# Tuning an antibody against a helix-turn-helix protein

The target is a helix-turn-helix protein from Jatrophihabitans, possibly one domain of a larger chain. The binding site centers on a helix and the arginine-rich loop that follows it, and the binder is an antibody Fv.

Target sequence: MQMRVRDLAALTAYVRLLGVSQRRLAGDAGVGHATVNHLLSGRRRHCSAETAAAIERALGCPSGLFFEPVDPVEARVLATRRVTR

Starting design: VH: EVQLVESGGGLVQPGGSLRLSCAASGYDISDYSLHWVRQAPGKGLEWVGYNNADYDVSNYNEKFKGRFTISSDKSKNTAYLQMNSLRAEDTAVYYCSRENDDDAFDYWGQGTLVTVSS VL: DIQMTQSPSSLSASVGDRVTITCRASQAIDDSLAWYQQKPGKAPKLLIYSASSLQTGVPSRFSGSGSGTDFTLTISSLQPEDFATYYCQEGYGVEITFGQGTKVEIK

Co-folded model of the target and the binder:
Amino acid sequence: MQMRVRDLAALTAYVRLLGVSQRRLAGDAGVGHATVNHLLSGRRRHCSAETAAAIERALGCPSGLFFEPVDPVEARVLATRRVTR
Amino acid sequence: EVQLVESGGGLVQPGGSLRLSCAASGYDISDYSLHWVRQAPGKGLEWVGYNNADYDVSNYNEKFKGRFTISSDKSKNTAYLQMNSLRAEDTAVYYCSRENDDDAFDYWGQGTLVTVSS
Amino acid sequence: DIQMTQSPSSLSASVGDRVTITCRASQAIDDSLAWYQQKPGKAPKLLIYSASSLQTGVPSRFSGSGSGTDFTLTISSLQPEDFATYYCQEGYGVEITFGQGTKVEIK
């Protein structure tokens, strides 16, 4: 299931407020540094549900605060075009 | 099918300006960042920058900051590379490419040639 | 700023040969590395992403390995259509750097 960032400005502001580095956030979430960097820089909008949950847990915020499901129609289109693993 | 088509290349004098277009079809440019990559004749690939149309965020290779601007128009499903103060060393084929969610450039256009010569 | 050094700059090989191309990053980049193939007059084509993951539709004779700073692209049995230039690309941070390329030519 694909997730997307709800509001990039809100996410980046929250991370800045906590004072956590991207490398530390990635380590705490168990995800790659590039994944965190690209999500926070706006280079990448989507991630897996597992990645979204891991980042939110590492941030210590409520589930669903920064990531939302891609809507069902959009999710089918994205999955078809990507030929995912 | 996903396609990217660059246009707007041509001959321009040093100090001139040129705007390149990258028309996307088969996907919504709001879903993935679109990158510009150039290749001087007989040389390797050089990253120029990207735009994410959904966030309206752009980032650049520091080398080009101030001269090049990357933007998009979601209603036309098209990205742009505005190049100002062009120099002979900017002569290159310019490609646009889509970055997927695996951080890889999975689709590329055919490229458009920019020649900067007096 | 991350520098990518590819080796060799060029090589000559025969159909059926095993070809190995290396790429070294100036700092650790985890597995944030991709490999591309480019034929004359054509756009680059994605082969490998995340250091070792094979892109859909790419023949299994291509493989990638490595993490951190040292990465390798291997072609297990070179085919006539594999004569091309190969580039590595790091995507660890916001900026992107390509290696200088390796030209694989017919011996």

Binder residues carry the prefix H: for the heavy chain or L: for the light chain, and residues without a prefix belong to the target. Numbering runs sequentially along each chain rather than following an antibody scheme.

Every structure and every change in binding here is a prediction, not a measurement. Each variant is built on the working design, the best one so far, and compared with it.

## H:Y50F

H:Tyr50, in CDR-H2, lies against Arg43 and hydrogen bonds to the backbone of Ser41. With phenylalanine there, predicted affinity is higher, and H:Y50F enters the working design.

The ring gives up its hydrogen bond but now rests against both Gly42 and Arg43. Nearby, H:Asp54 gains a salt bridge to Arg4, and H:Tyr55 bonds to the Val5 backbone. Losing the hydroxyl may let the loop settle more snugly.

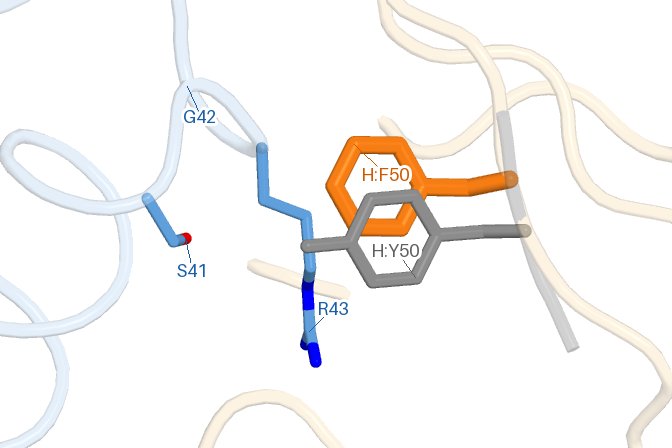
H:Y50F beside Ser41, Gly42 and Arg43, with the old side chain in gray, the new one in orange and target residues in blue. Here and below, any dashes link polar atoms that lie close in one sampled model; the description keeps to bonds found in a majority of the models.

## H:S33E

H:Ser33, in CDR-H1, hydrogen bonds to the backbone of Arg43. Glutamate here is likely very detrimental to binding, and the serine stays.

H:Glu33 leans on Arg43 without forming a salt bridge. The backbone bond disappears, as does the contact between H:His35 and Arg43. A complementary charge probably cannot help where there is only room for a small side chain.

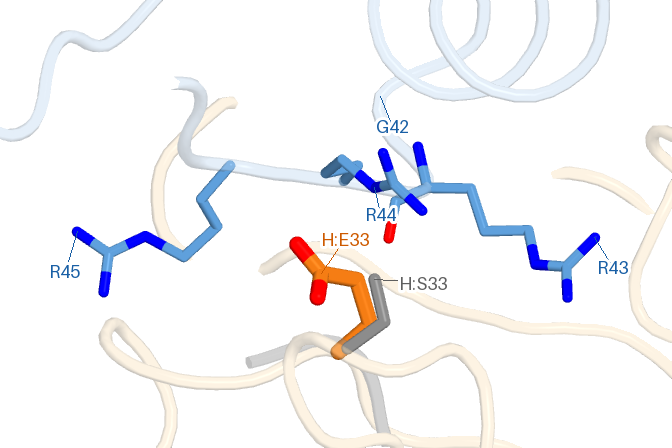
H:S33E next to the target loop from Gly42 to Arg45.

## L:V94L

L:Val94, in CDR-L3, uses its backbone to hydrogen bond with Asn37 and Arg43. If you put leucine here, predicted binding goes down, so valine is kept.

Leucine touches Asn37 but retains only the bond to Arg43, and the CDR-H2 links to Arg4 and Val5 are lost. The longer side chain may nudge the antibody out of register.

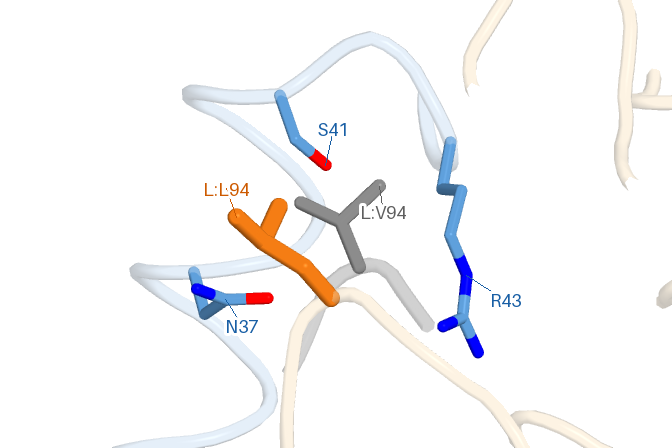
L:V94L with Asn37, Ser41 and Arg43.

## L:D30W/L:Y92K

L:Asp30, in CDR-L1, only grazes His33, while L:Tyr92, in CDR-L3, lies against His33 and hydrogen bonds to Arg23. The variant with tryptophan and lysine at these positions has far lower predicted affinity and is dropped.

It has no reliable modelled placement on the target, so there are no new contacts to read. Lysine near Arg23 could be repelled, or tryptophan could crowd the site, but the effects cannot be separated.

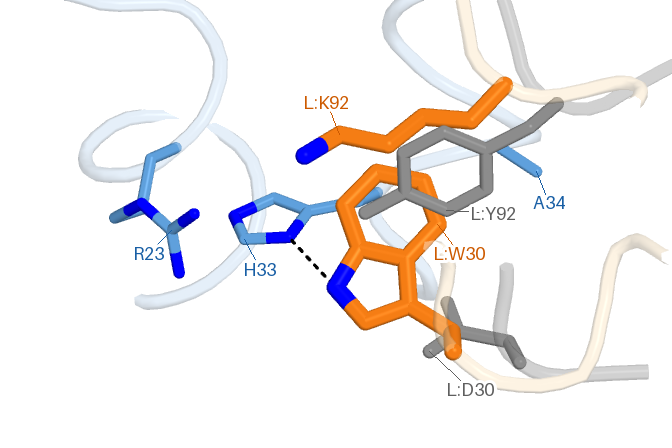
L:D30W/L:Y92K near Arg23, His33 and Ala34.

## H:D101S

H:Asp101, in CDR-H3, sits against His46 and hydrogen bonds to it. Serine is likely detrimental to binding and is not carried forward.

The His46 interaction goes, leaving only glancing contact with Arg44 and Arg82. Serine probably lacks the reach for this job, and it removes a negative charge from beside a basic surface.

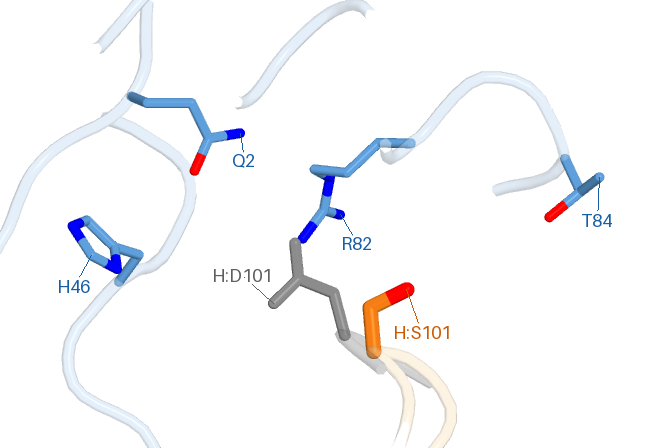
H:D101S with Gln2, His46 and Arg82.

## H:S33M/H:D103R

H:Ser33 bonds to the Arg43 backbone, and H:Asp103, in CDR-H3, touches and hydrogen bonds to His38. If you swap them for methionine and arginine, predicted binding falls sharply. Both original residues stay.

The complex cannot be modelled with confidence. Extra bulk at H:33 and a positive charge near Arg43 and Arg44 are both plausible causes.

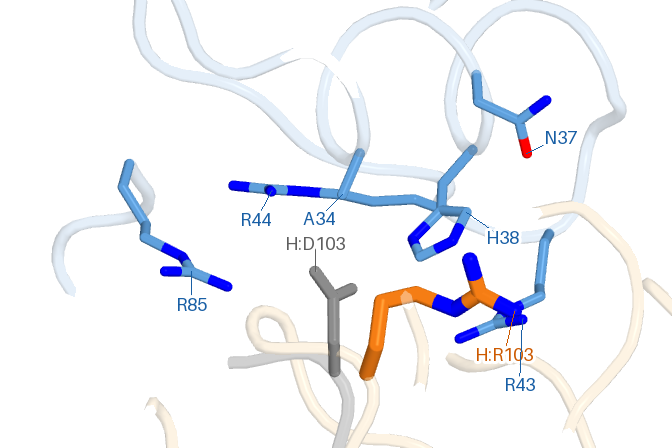
H:D103R near His38, Arg43 and Arg44, with the variant laid onto the earlier design's pose.

## H:S30Y

H:Ser30, in CDR-H1, makes only faint contact with Arg45. The tyrosine variant has lower predicted affinity and is set aside.

It gains a hydrogen bond to Arg45, but through its backbone, which needs no aromatic ring. Meanwhile the CDR-H2 links to Arg4 and Val5 vanish, so the added bulk may disturb more than it contributes.

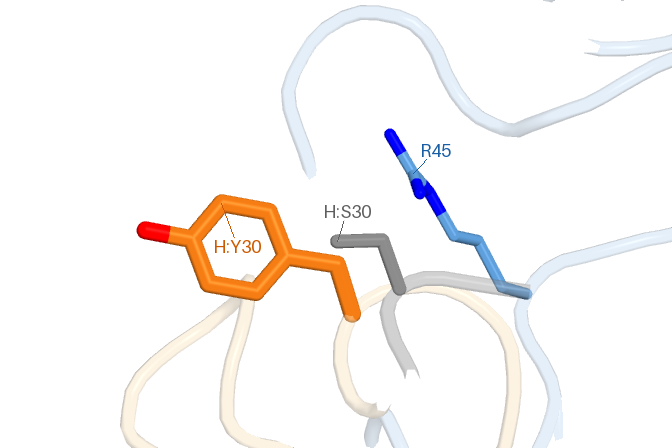
H:S30Y beside Arg45.

## H:Y55A/L:D30N

H:Tyr55, in CDR-H2, nestles among Val5, Leu8, Gly42 and Arg45 and bonds to the Val5 backbone. L:Asp30 just brushes His33. Changing them to alanine and asparagine is likely detrimental to binding, and neither substitution is kept.

Alanine reaches only Leu8, and asparagine finds no lasting partner. The emptied space around H:55 is the more obvious suspect, though the pair does not isolate it.

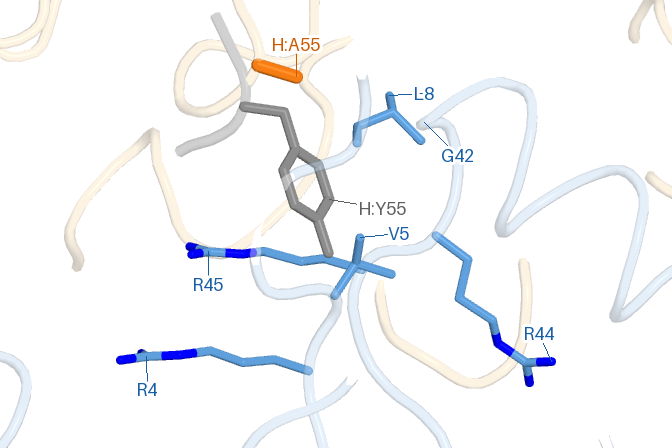
H:Y55A with Val5, Leu8, Gly42 and Arg45.

## L:G93N

L:Gly93, in CDR-L3, hydrogen bonds through its backbone to His38 and Arg43. If you make it asparagine, predicted binding goes up, and L:G93N joins H:Y50F in the working design.

The backbone bonds survive, and the new side chain adds a hydrogen bond to His33. The gain probably comes from reaching a nearby polar partner without sacrificing anything already in place.

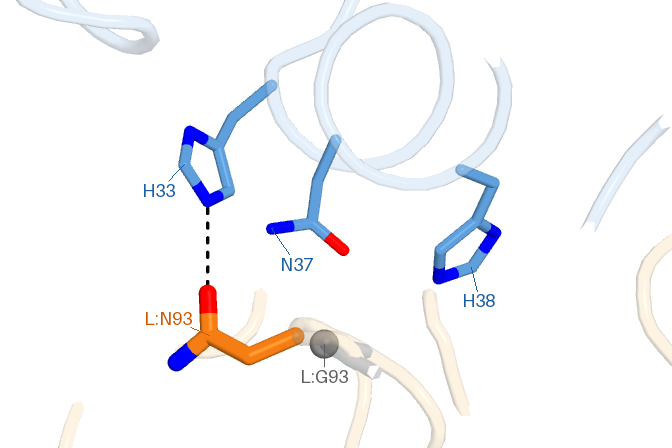
L:G93N with His33, Asn37 and His38.

## H:E99Y/H:D103L

In CDR-H3, H:Glu99 lies along Arg43 and forms a salt bridge with it, while H:Asp103 bonds to His38. The variant carrying tyrosine and leucine has much lower predicted affinity and is discarded.

No trustworthy bound arrangement emerges. Removing both carboxylates plausibly leaves the basic center of the site without charge partners, although the share of each substitution is unknown.

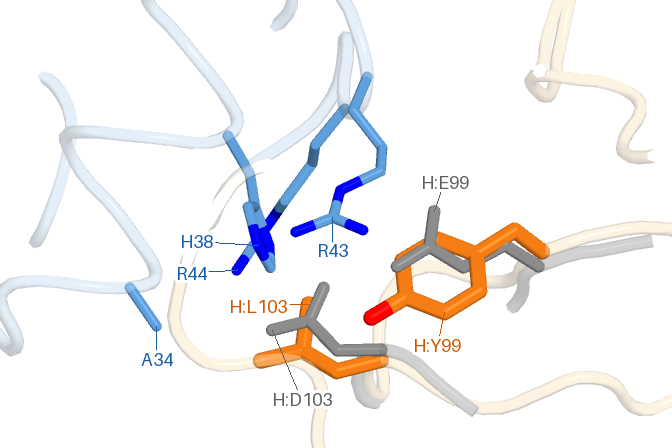
H:E99Y/H:D103L near His38, Arg43 and Arg44.

## H:Y55F

H:Tyr55 still bonds to the Val5 backbone and contacts Val5, Leu8, Gly42 and Arg45. Phenylalanine is likely detrimental to binding, so tyrosine stays.

The ring keeps those neighbors but cannot make the hydrogen bond. H:Asp54 also loses its bridge to Arg4, and H:Glu99 fits less closely against Arg43. These contacts do not settle which loss, if any, is responsible.

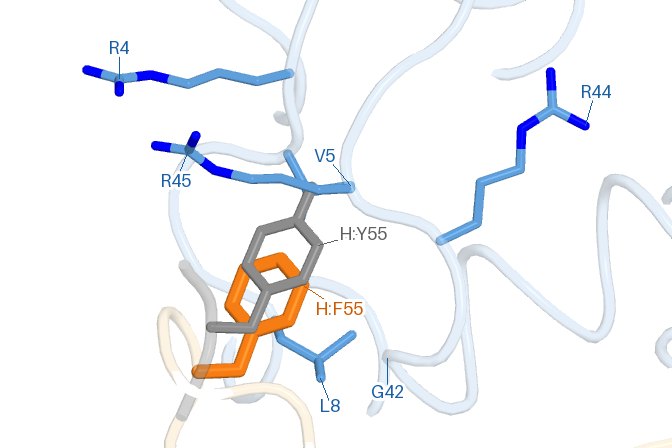
H:Y55F among Val5, Leu8, Gly42 and Arg45.

## H:N52F

H:Asn52, in CDR-H2, hydrogen bonds to the backbone of Gly42. If you replace it with phenylalanine, predicted binding goes down, and the substitution is left behind.

The ring spreads across Gly42, Arg43 and Arg45, but the hydrogen bond is gone. So are the salt bridges from H:Asp31 to Arg45 and from H:Asp54 to Arg4. The broader contact apparently does not repay the polar interactions it displaces.

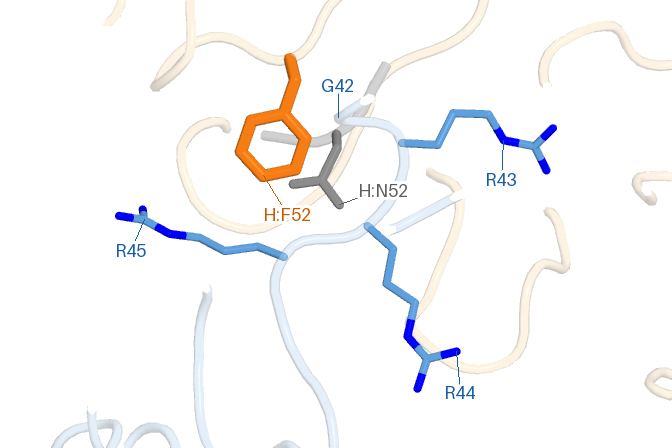
H:N52F against the loop from Gly42 to Arg45.

## H:Y55L

Here leucine replaces H:Tyr55, with its bond to Val5 and its contacts with Val5, Leu8, Gly42 and Arg45. Predicted affinity is similar, and the working design keeps tyrosine.

Leucine lets go of Val5 but holds the other neighbors. H:Asp31 and H:Tyr32 trade their contacts with Arg45 and His46 for Arg81, which may compensate. The Val5 bond and the Arg4 salt bridge are both absent, so neither seems essential. Why leucine fares better than phenylalanine remains uncertain.

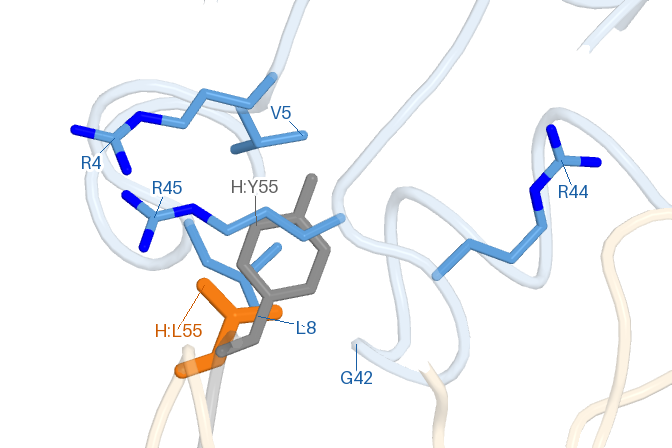
H:Y55L with Val5, Leu8, Gly42 and Arg45.

## H:F50Y

H:Phe50 rests against Gly42 and Arg43. Restoring the original tyrosine is likely detrimental to binding, so phenylalanine remains.

The hydrogen bond to the Ser41 backbone returns, and the Gly42 contact goes. This mirrors H:Y50F, now with L:Asn93 present, and suggests that a close fit is worth more here than the hydroxyl's bond.

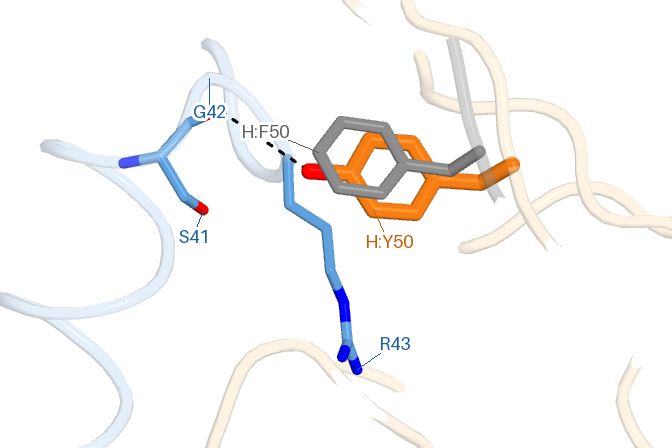
H:F50Y beside Ser41, Gly42 and Arg43.

## H:Y55V/H:D101Q

H:Tyr55 spans the patch around Val5 and Leu8, and H:Asp101 now hydrogen bonds to Gln2 as well as His46. If you substitute valine and glutamine, predicted binding drops steeply. Neither is adopted.

Valine touches only Leu8, as alanine did, and glutamine makes just a backbone bond to Arg44. Both positions lose their usual side-chain partners, so both may contribute.

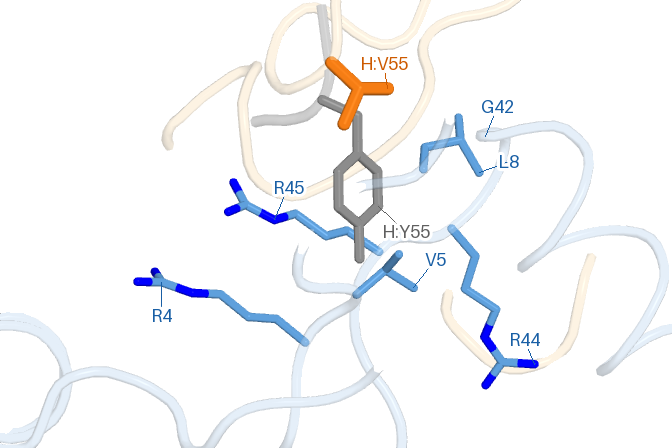
H:Y55V with Val5, Leu8, Gly42 and Arg45.

## H:D31E/L:I96V

H:Asp31, in CDR-H1, forms a salt bridge with Arg45, and L:Ile96, in CDR-L3, presses against Arg43. The variant with glutamate and valine has higher predicted affinity, and both substitutions enter the working design.

H:Glu31 exchanges the salt bridge for a backbone bond to His46, L:Val96 scarcely reaches Arg43, and H:Asp101 gains a backbone bond to Arg44. The target loop may sit a little better, but the contacts do not clearly explain the gain, and neither substitution can claim it alone.

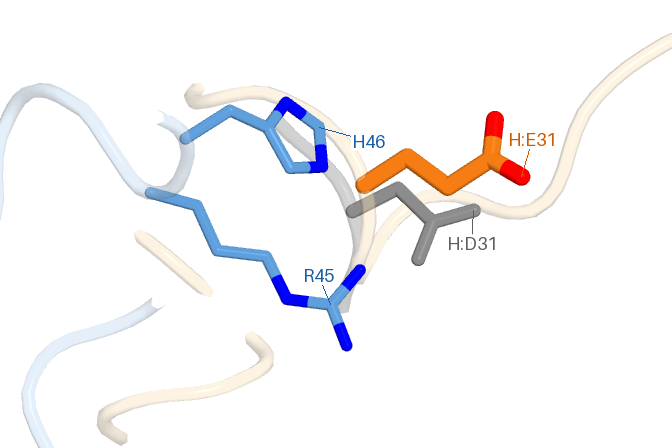
H:D31E near Arg45 and His46.

## H:H35Y/L:Y92V

H:His35, in CDR-H1, flanks Arg43, while L:Tyr92 bonds to Arg23 and lies against His33. Changing them to tyrosine and valine is likely very detrimental to binding, and the working design is unchanged.

H:Tyr35 adds a hydrogen bond to Arg43, but L:Val92 gives up Arg23 and His33 for a backbone bond to His38. The backbone bonds from H:Glu31 and H:Asp101 disappear too. Crowding near Arg43, loss of the light-chain ring, or both could be to blame.

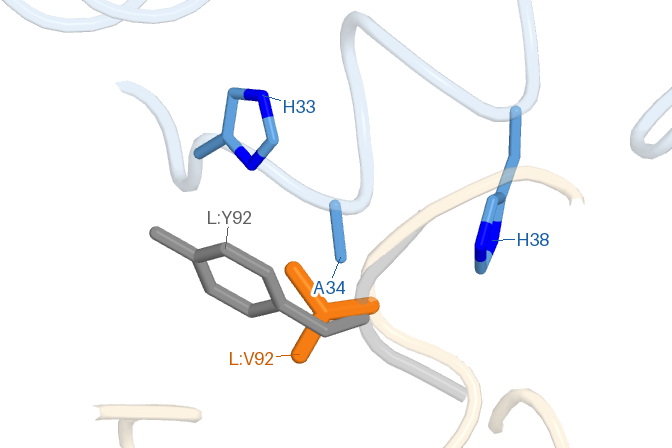
L:Y92V near His33, Ala34 and His38, with the old binder laid onto the new pose.

## L:G91D

L:Gly91, in CDR-L3, makes a backbone hydrogen bond to His38. If you put aspartate here, predicted binding goes down, so glycine is retained.

Locally the change looks attractive: it keeps that bond, leans on His38 and forms a salt bridge with Arg43. However, H:Glu31 and H:Tyr32 lose His46, and H:Glu31 ends up near the like-charged Glu74. Making room for the side chain may shift the binder at the expense of the heavy chain.

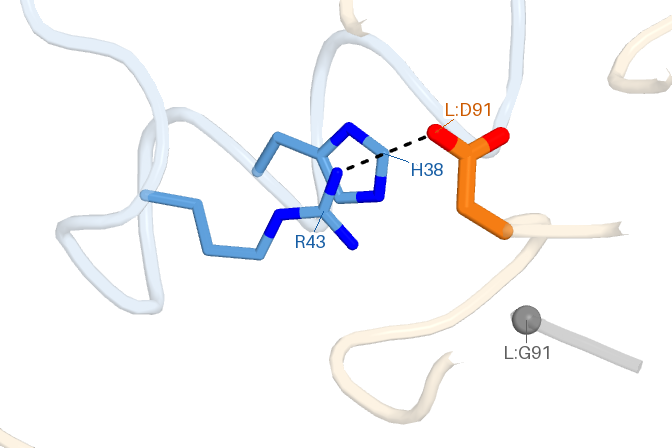
L:G91D with His38 and Arg43.

## What this target wants from a binder

The best design combines H:D31E, H:Y50F, L:G93N and L:I96V. It is predicted to bind far better than the starting design, with a confidently modelled interface.

Final design: VH: EVQLVESGGGLVQPGGSLRLSCAASGYDISEYSLHWVRQAPGKGLEWVGFNNADYDVSNYNEKFKGRFTISSDKSKNTAYLQMNSLRAEDTAVYYCSRENDDDAFDYWGQGTLVTVSS VL: DIQMTQSPSSLSASVGDRVTITCRASQAIDDSLAWYQQKPGKAPKLLIYSASSLQTGVPSRFSGSGSGTDFTLTISSLQPEDFATYYCQEGYNVEVTFGQGTKVEIK

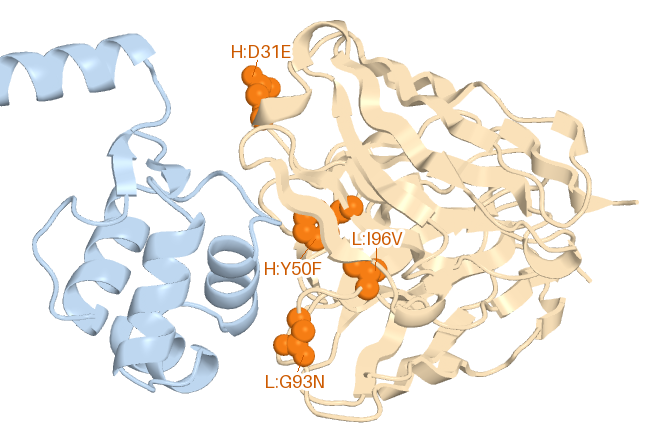
The whole final complex, with the target in pale blue, the binder in pale orange and side chains that differ from the start as orange spheres.

The predictions favor a close fit around Arg43. H:Glu99 supplies the opposite charge, H:His35 and the hydroxyl-free ring of H:Phe50 flank it, and the small polar H:Ser33 and H:Asn52 bond to the target backbone at Arg43 and Gly42.

Around that center, they favor acidic side chains: H:Asp54 faces Arg4 and Arg45, H:Asp101 meets His46, and H:Asp103 meets His38. Of these, only H:Asp101 is tested alone. H:55 appears to need enough bulk to span Leu8, Gly42 and Arg45, with tyrosine and leucine about equal, though phenylalanine shows that bulk is not sufficient. H:Glu31 and L:Val96 are supported only as a pair.

On the light chain, the predictions favor preserving the CDR-L3 backbone bonds to Asn37, His38 and Arg43. That means glycine at L:91 and valine at L:94, with tyrosine at L:92 reaching Arg23 and asparagine at L:93 reaching His33.

They disfavor the larger side chains tried at H:30, H:33, H:52, L:91 and L:94, along with the paired substitutions that bring in positive charge or strip acids from CDR-H3. Even a new salt bridge or hydrogen bond can come with weaker predicted binding, so judge each one by what happens across the whole interface.